User: How does an antibody grip a helix whose exposed hydrophobic side chains lie beside acidic ones? The target is a DUF1659 domain-containing protein from Clostridium.

Target sequence: MTESILTRISLEVEYKAGLDKEGKDVFKKQSFIGIKEDASDEALCIIGNSIGDVLDTQIYRVSKGLKYELINL

Starting antibody Fv: VH: EVQLVQSGAEVKKPGSSVKVSCKASGGNFSGDSISWVRQAPGQGLEWMGSILPYYDLTNYAQKFQGRVTITADESTSTAYMELSSLRSEDTAVYYCARINAYSGNLEIWGQGTLVTVSS VL: NFMLTQPHSVSESPGKTVTISCTRSSGNIENYPVYWYQQRPGSAPTTVIYRNDKRASGVPDRFSGSIDSSSNSASLTISGLKTEDEADYYCQSADYTLQQLVFGGGTKLTVL

A model of the two together, with the target as the first chain:
């Protein structure tokens, strides 16, 4: 029987990093780990937006990344 | 209610350093960004830098890069701003302020700390 | 780097309307949210307007913010002027490429 086990939670922020040569928005993504497993989605959203505020960047998206290990019992 | 209380006024000699504290009560200290803004007598507001305590993530104004260090102690809910190599033009009121995560404004301000640099 | 230029001072009589401008020197102002702060003598600043045109909690509706892309400027407008509106007003915005927060030079509002 195959099980999936959560092994990592990451907070990912995507922010506007300027324009390309065609005048379209360029976005950059940065990943942060060290999140408590019981952190609420609301708390993570607050932290993600606060990252943008401290870096003086315009946050486009805040995401929670989940990584599972698949094991056979 | 969130409140920011700063350390008291200081008088310093040129060439020395000053470390101003900003203690938060209420709210989520770890997840809230804090900015440091100064105001010389009769002058406007000048941003010095900001910190997010959760990740110890800092951003400094280019003017102060190399002279300013902003830190946070989550156990005491206190942010610090240290300015080194003081000059007479560093005489100012130093404010800390909490950034609202979503609106992005400096929403809650400390009372200010006067730092006087004179020989 | 960019600058935010404000008039040094403006004055107007109680009951009238005043507009304080904030002109961005480079970059398109509509791409960077503008904030407005009020500072009374001896006090810390307080937020009046955030994200161009939104009033902070407790701010009367006679305060309004706007953006004019053609002049690359923001404006704070105060109608029905009261003597307690006498204060310094600062605009603030950012440069996302340089990751710098910038204040305008400030405007002293006198209510005569």

Model: It has to cover the greasy surface while leaving charged groups with water or polar partners. Every structure and binding outcome here is predicted by computation, not measured. Numbering runs sequentially along each chain.

User: Heavy-chain Y55 rests against target F32, I47 and I51 and hydrogen-bonds to the I33 backbone. True or false: Y55→E strengthens predicted binding.

Model: False; predicted binding gets far weaker. No reliable pose emerges, probably because glutamate removes the ring and brings charge into a hydrophobic patch.

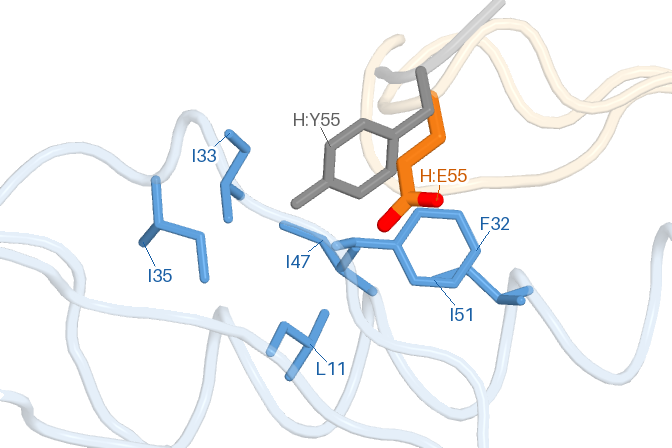
Heavy-chain Y55→E is overlaid on the earlier pose near target F32, I47 and I51, with the old side chain gray, the new orange and target residues blue. Dashes in these pictures mark polar contacts in a single prediction; the text goes by what most predictions agree on, which may be fewer bonds.

User: Heavy-chain N59 touches target V54 and hydrogen-bonds to its backbone and to D56. What happens to binding in the N59→Y variant?

Model: It likely drops sharply, and the antibody's placement becomes uncertain. Tyrosine presumably cannot reproduce the compact amide's hydrogen bonds.

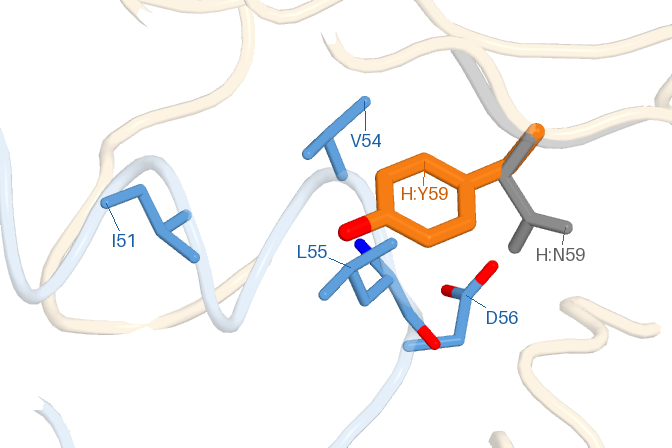
Heavy-chain N59→Y is overlaid on the earlier pose near target V54 and D56.

User: Heavy-chain A101 touches target I46, while light-chain Q99 touches target L55 and bonds to its backbone. With heavy-chain Y55→F + heavy-chain A101→P + light-chain Q99→K, does stickiness change?

Model: No, it is predicted to be about equally sticky. F55 loses the hydrogen bond but adds target I35, P101 keeps target I46, and K99 only grazes the target. Gains and losses may cancel.

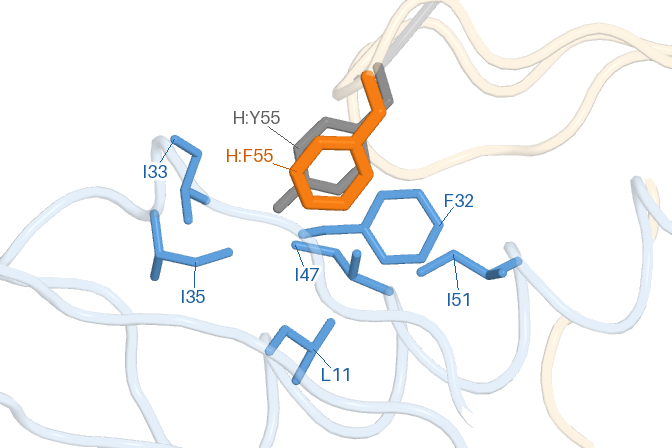
Heavy-chain Y55→F is shown with target F32, I33, I35 and I51.

User: At those same positions, is binding enhanced by heavy-chain Y55→F + heavy-chain A101→P + light-chain Q99→R?

Model: No, modelled binding is essentially unaltered. R99 lies against target L55 without the hydrogen bond, and F55 adds target L11 and I35. Broader packing may offset lost polar bonds. The starting sequence remains the working design.

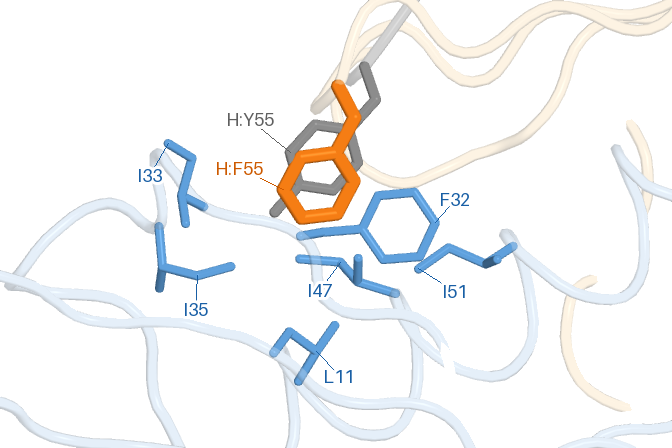
Heavy-chain Y55→F is shown with target L11, F32, I35 and I47.

User: Is heavy-chain A101→T, at the contact with target I46, expected to increase affinity?

Model: No; a decrease is expected. There is no dependable pose to explain it, though threonine's branched, polar side chain may fit poorly where alanine and proline can sit.

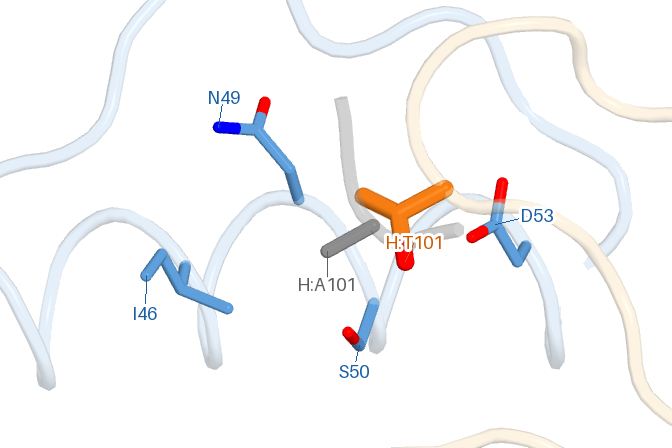
Heavy-chain A101→T is shown with target I46 and N49.

User: Heavy-chain L52 covers target S50, I51 and V54, and heavy-chain Y54 meets target I47. True or false: heavy-chain L52→M + heavy-chain Y54→S + light-chain Q99→N strengthens predicted binding.

Model: False; predicted binding gets much weaker, with no convincing pose. Disturbed helix packing or a shorter reach toward target L55 could contribute, but no single replacement can be blamed.

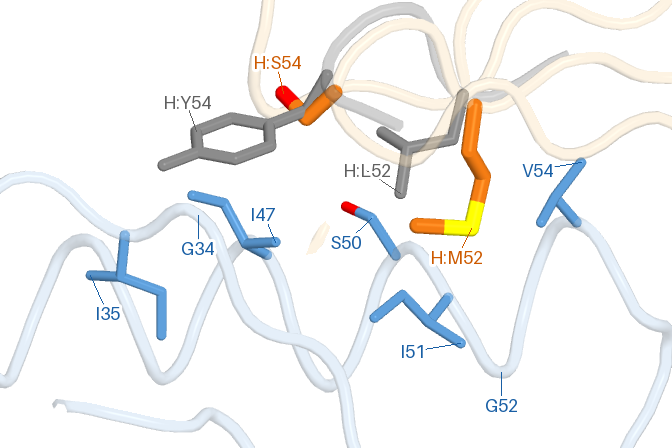
Heavy-chain L52→M + Y54→S is overlaid on the earlier pose near target I47, I51 and V54.

User: Heavy-chain G31 hydrogen-bonds through its backbone to target S50. What happens to binding in the G31→D variant?

Model: It likely goes up, and D31 enters the working design. The backbone bond stays and the residue now touches target I47, suggesting that added packing matters more than the charge.

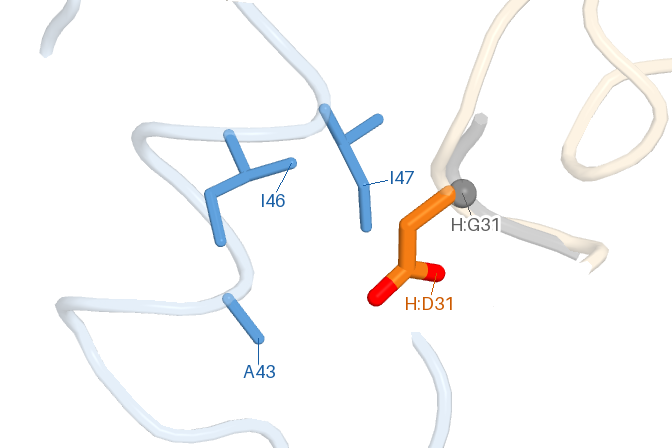
Heavy-chain G31→D is shown with target A43, I46 and I47.

User: Light-chain Q99 lies against target L55. With Q99→Y, does the antibody become more or less sticky?

Model: Far less sticky, by prediction. No trustworthy pose results; a rigid ring may not fit where flexible glutamine, lysine and arginine can.

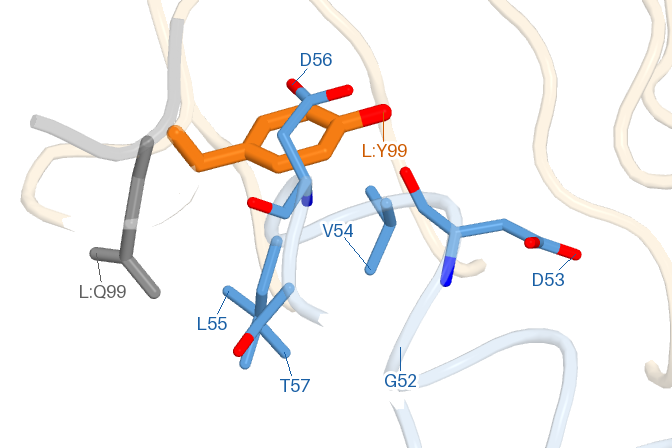
Light-chain Q99→Y is overlaid on the earlier pose near target L55 and D56.

User: Heavy-chain D32 only brushes target I46 and S50. Is binding enhanced by D32→Y?

Model: Yes, predicted binding is enhanced, and Y32 is carried forward. It settles against target I46, which plausibly prefers a ring to a carboxylate. Neighbouring heavy-chain S33 also gains packing and a hydrogen bond with target V54.

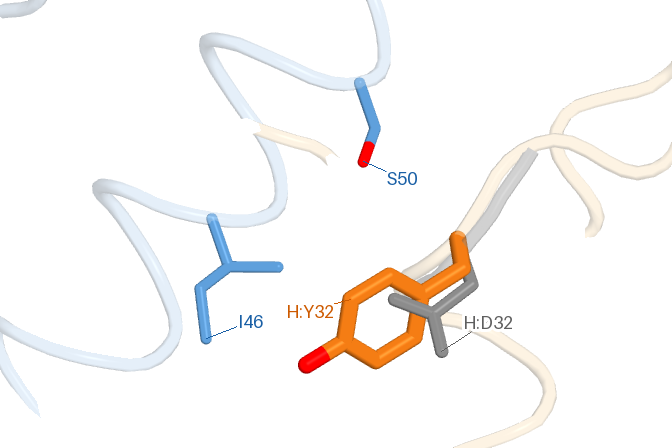
Heavy-chain D32→Y is shown with target I46 and S50.

User: Heavy-chain L57 touches target I51, V54 and L55; heavy-chain I99 meets target D53; heavy-chain Y102 covers target C45, I46 and N49. Is L57→D + I99→V + Y102→W expected to increase affinity?

Model: No; a large decrease is expected, without a reliable pose. Aspartate facing hydrophobic residues is a plausible cause, although the two size changes could also matter.

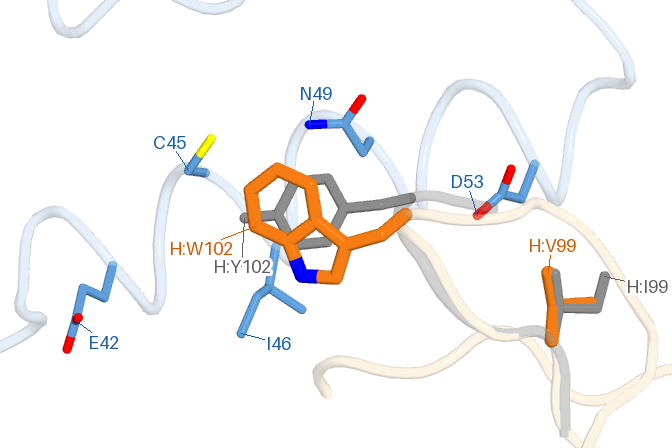
Heavy-chain Y102→W + I99→V is overlaid on the earlier pose near target I46, N49 and D53.

User: Heavy-chain Y32 leans on target I46. True or false: Y32→M strengthens predicted binding.

Model: False; predicted binding gets weaker. Methionine makes no lasting contact, and heavy-chain S33 and L52 lose target V54, despite some new packing elsewhere. The ring may help position its neighbours.

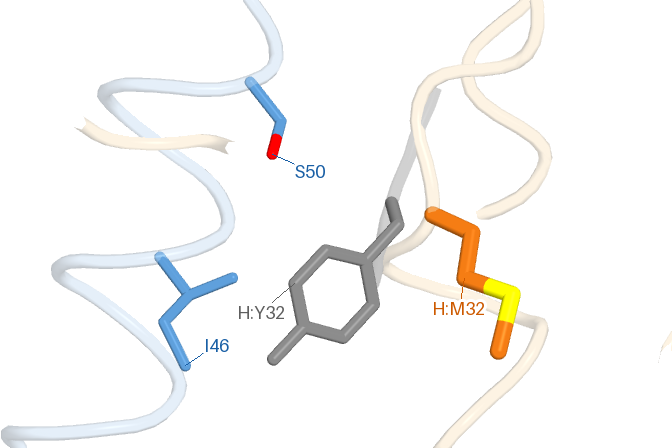
Heavy-chain Y32→M is shown with target I46 and S50.

User: Light-chain L101 scarcely reaches target D56. What happens to binding in the L101→K variant?

Model: It likely stays put, so the working design keeps leucine. Lysine forms salt bridges with target D53 and D56 and bonds to the D53 backbone, but heavy-chain S33 trades its bonds to target S50 and V54 for D53. That rearrangement, or the cost of stripping water from charges, may cancel the gain.

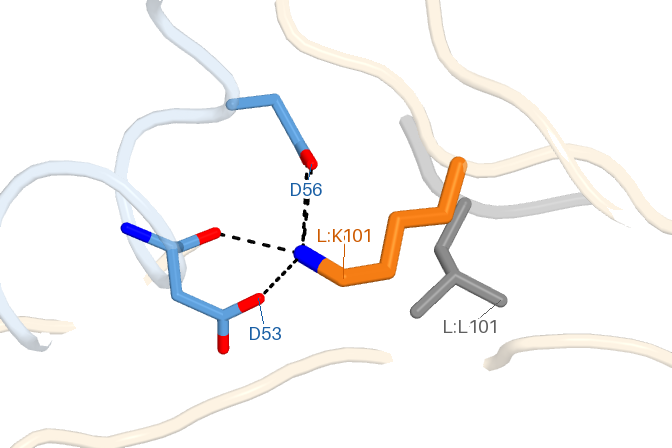
Light-chain L101→K is shown with target D53 and D56.

User: With heavy-chain Y32→I, replacing the ring against target I46, does the antibody become more or less sticky?

Model: It is predicted to be much less sticky. Isoleucine finds no stable contact, heavy-chain S33 loses target V54, and light-chain Q99 loses its bond to target L55. As with methionine, hydrophobicity alone seems insufficient.

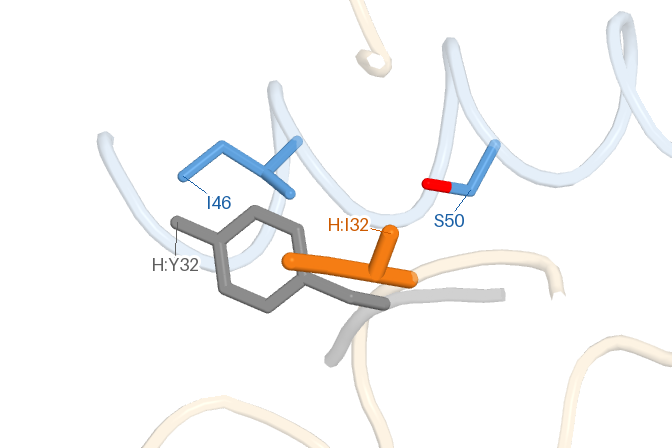
Heavy-chain Y32→I is shown with target I46 and S50.

User: Heavy-chain Y55 occupies the hydrophobic patch, heavy-chain I99 touches target D53, and light-chain A94 skims target D56. Is binding enhanced by heavy-chain Y55→F + heavy-chain I99→N + light-chain A94→N?

Model: Yes, computed binding is enhanced, and all three join the working design. F55 exchanges its hydrogen bond for contact with target L11 and I35, N99 still touches target D53, and N94 hydrogen-bonds to target D56. That new bond may help, but no variant isolates it.

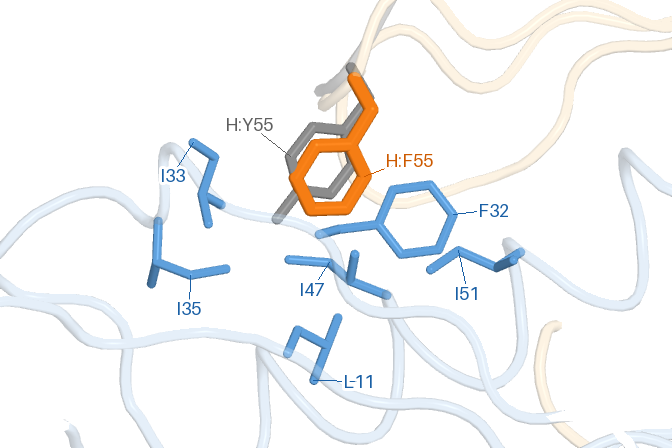
Heavy-chain Y55→F is shown with target L11, F32, I35 and I51.

User: Heavy-chain N99 now meets target D53, and light-chain L101 still hardly reaches target D56. Is heavy-chain N99→I + light-chain L101→K expected to increase affinity?

Model: Yes, an increase is expected, and both are kept. I99 rests on target D53, while K101 bonds to that residue's backbone and forms a salt bridge with target D56. Lysine alone makes little difference in the earlier background, so the gain may reflect the restored isoleucine, the changed surroundings, or both.

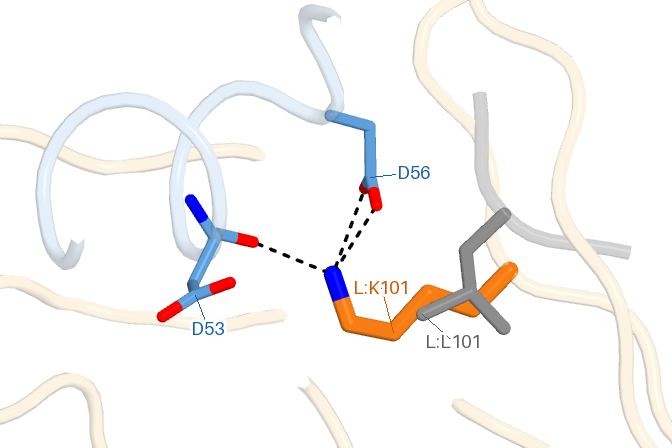
Light-chain L101→K is shown with target D53 and D56.

User: Which variant ranks highest overall?

Model: This last one, with predicted binding far stronger than at the start. It carries heavy-chain G31→D + D32→Y + Y55→F and light-chain A94→N + L101→K.

Its sequence: VH: EVQLVQSGAEVKKPGSSVKVSCKASGGNFSDYSISWVRQAPGQGLEWMGSILPYFDLTNYAQKFQGRVTITADESTSTAYMELSSLRSEDTAVYYCARINAYSGNLEIWGQGTLVTVSS VL: NFMLTQPHSVSESPGKTVTISCTRSSGNIENYPVYWYQQRPGSAPTTVIYRNDKRASGVPDRFSGSIDSSSNSASLTISGLKTEDEADYYCQSNDYTLQQKVFGGGTKLTVL

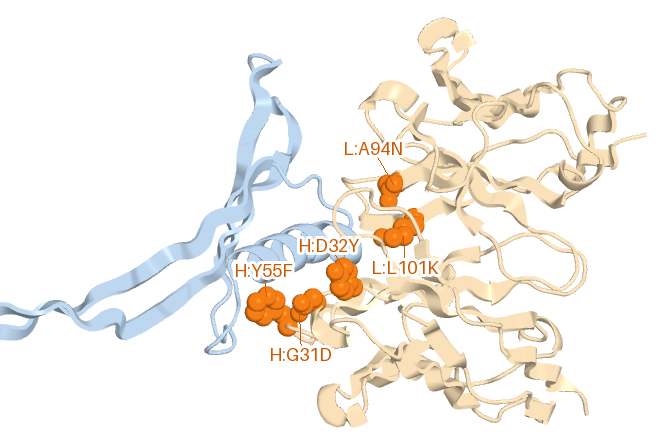
The whole final complex shows the target in pale blue, the antibody in pale orange, and side chains that differ from the start as orange spheres.

User: What does this target want from a binder?

Model: The predictions favor hydrophobic cover for the helix and adjoining strands: an aromatic ring at heavy-chain 55 against target F32, I47 and I51, flanked by heavy-chain L52, Y54 and L57, although those three are never varied alone. Around target I46 and I47, they favor heavy-chain D31, Y32 and a compact A101, with Y102 alongside.

At the acidic end, they favor heavy-chain N59 bonding to target D56 and, in combination, light-chain N94 and K101 beside it, with heavy-chain I99 on target D53. They disfavor acidic residues in the hydrophobic patch, tyrosine at heavy-chain 59 or light-chain 99, threonine at heavy-chain 101, and methionine or isoleucine at heavy-chain 32. A new salt bridge alone does not guarantee stronger predicted binding.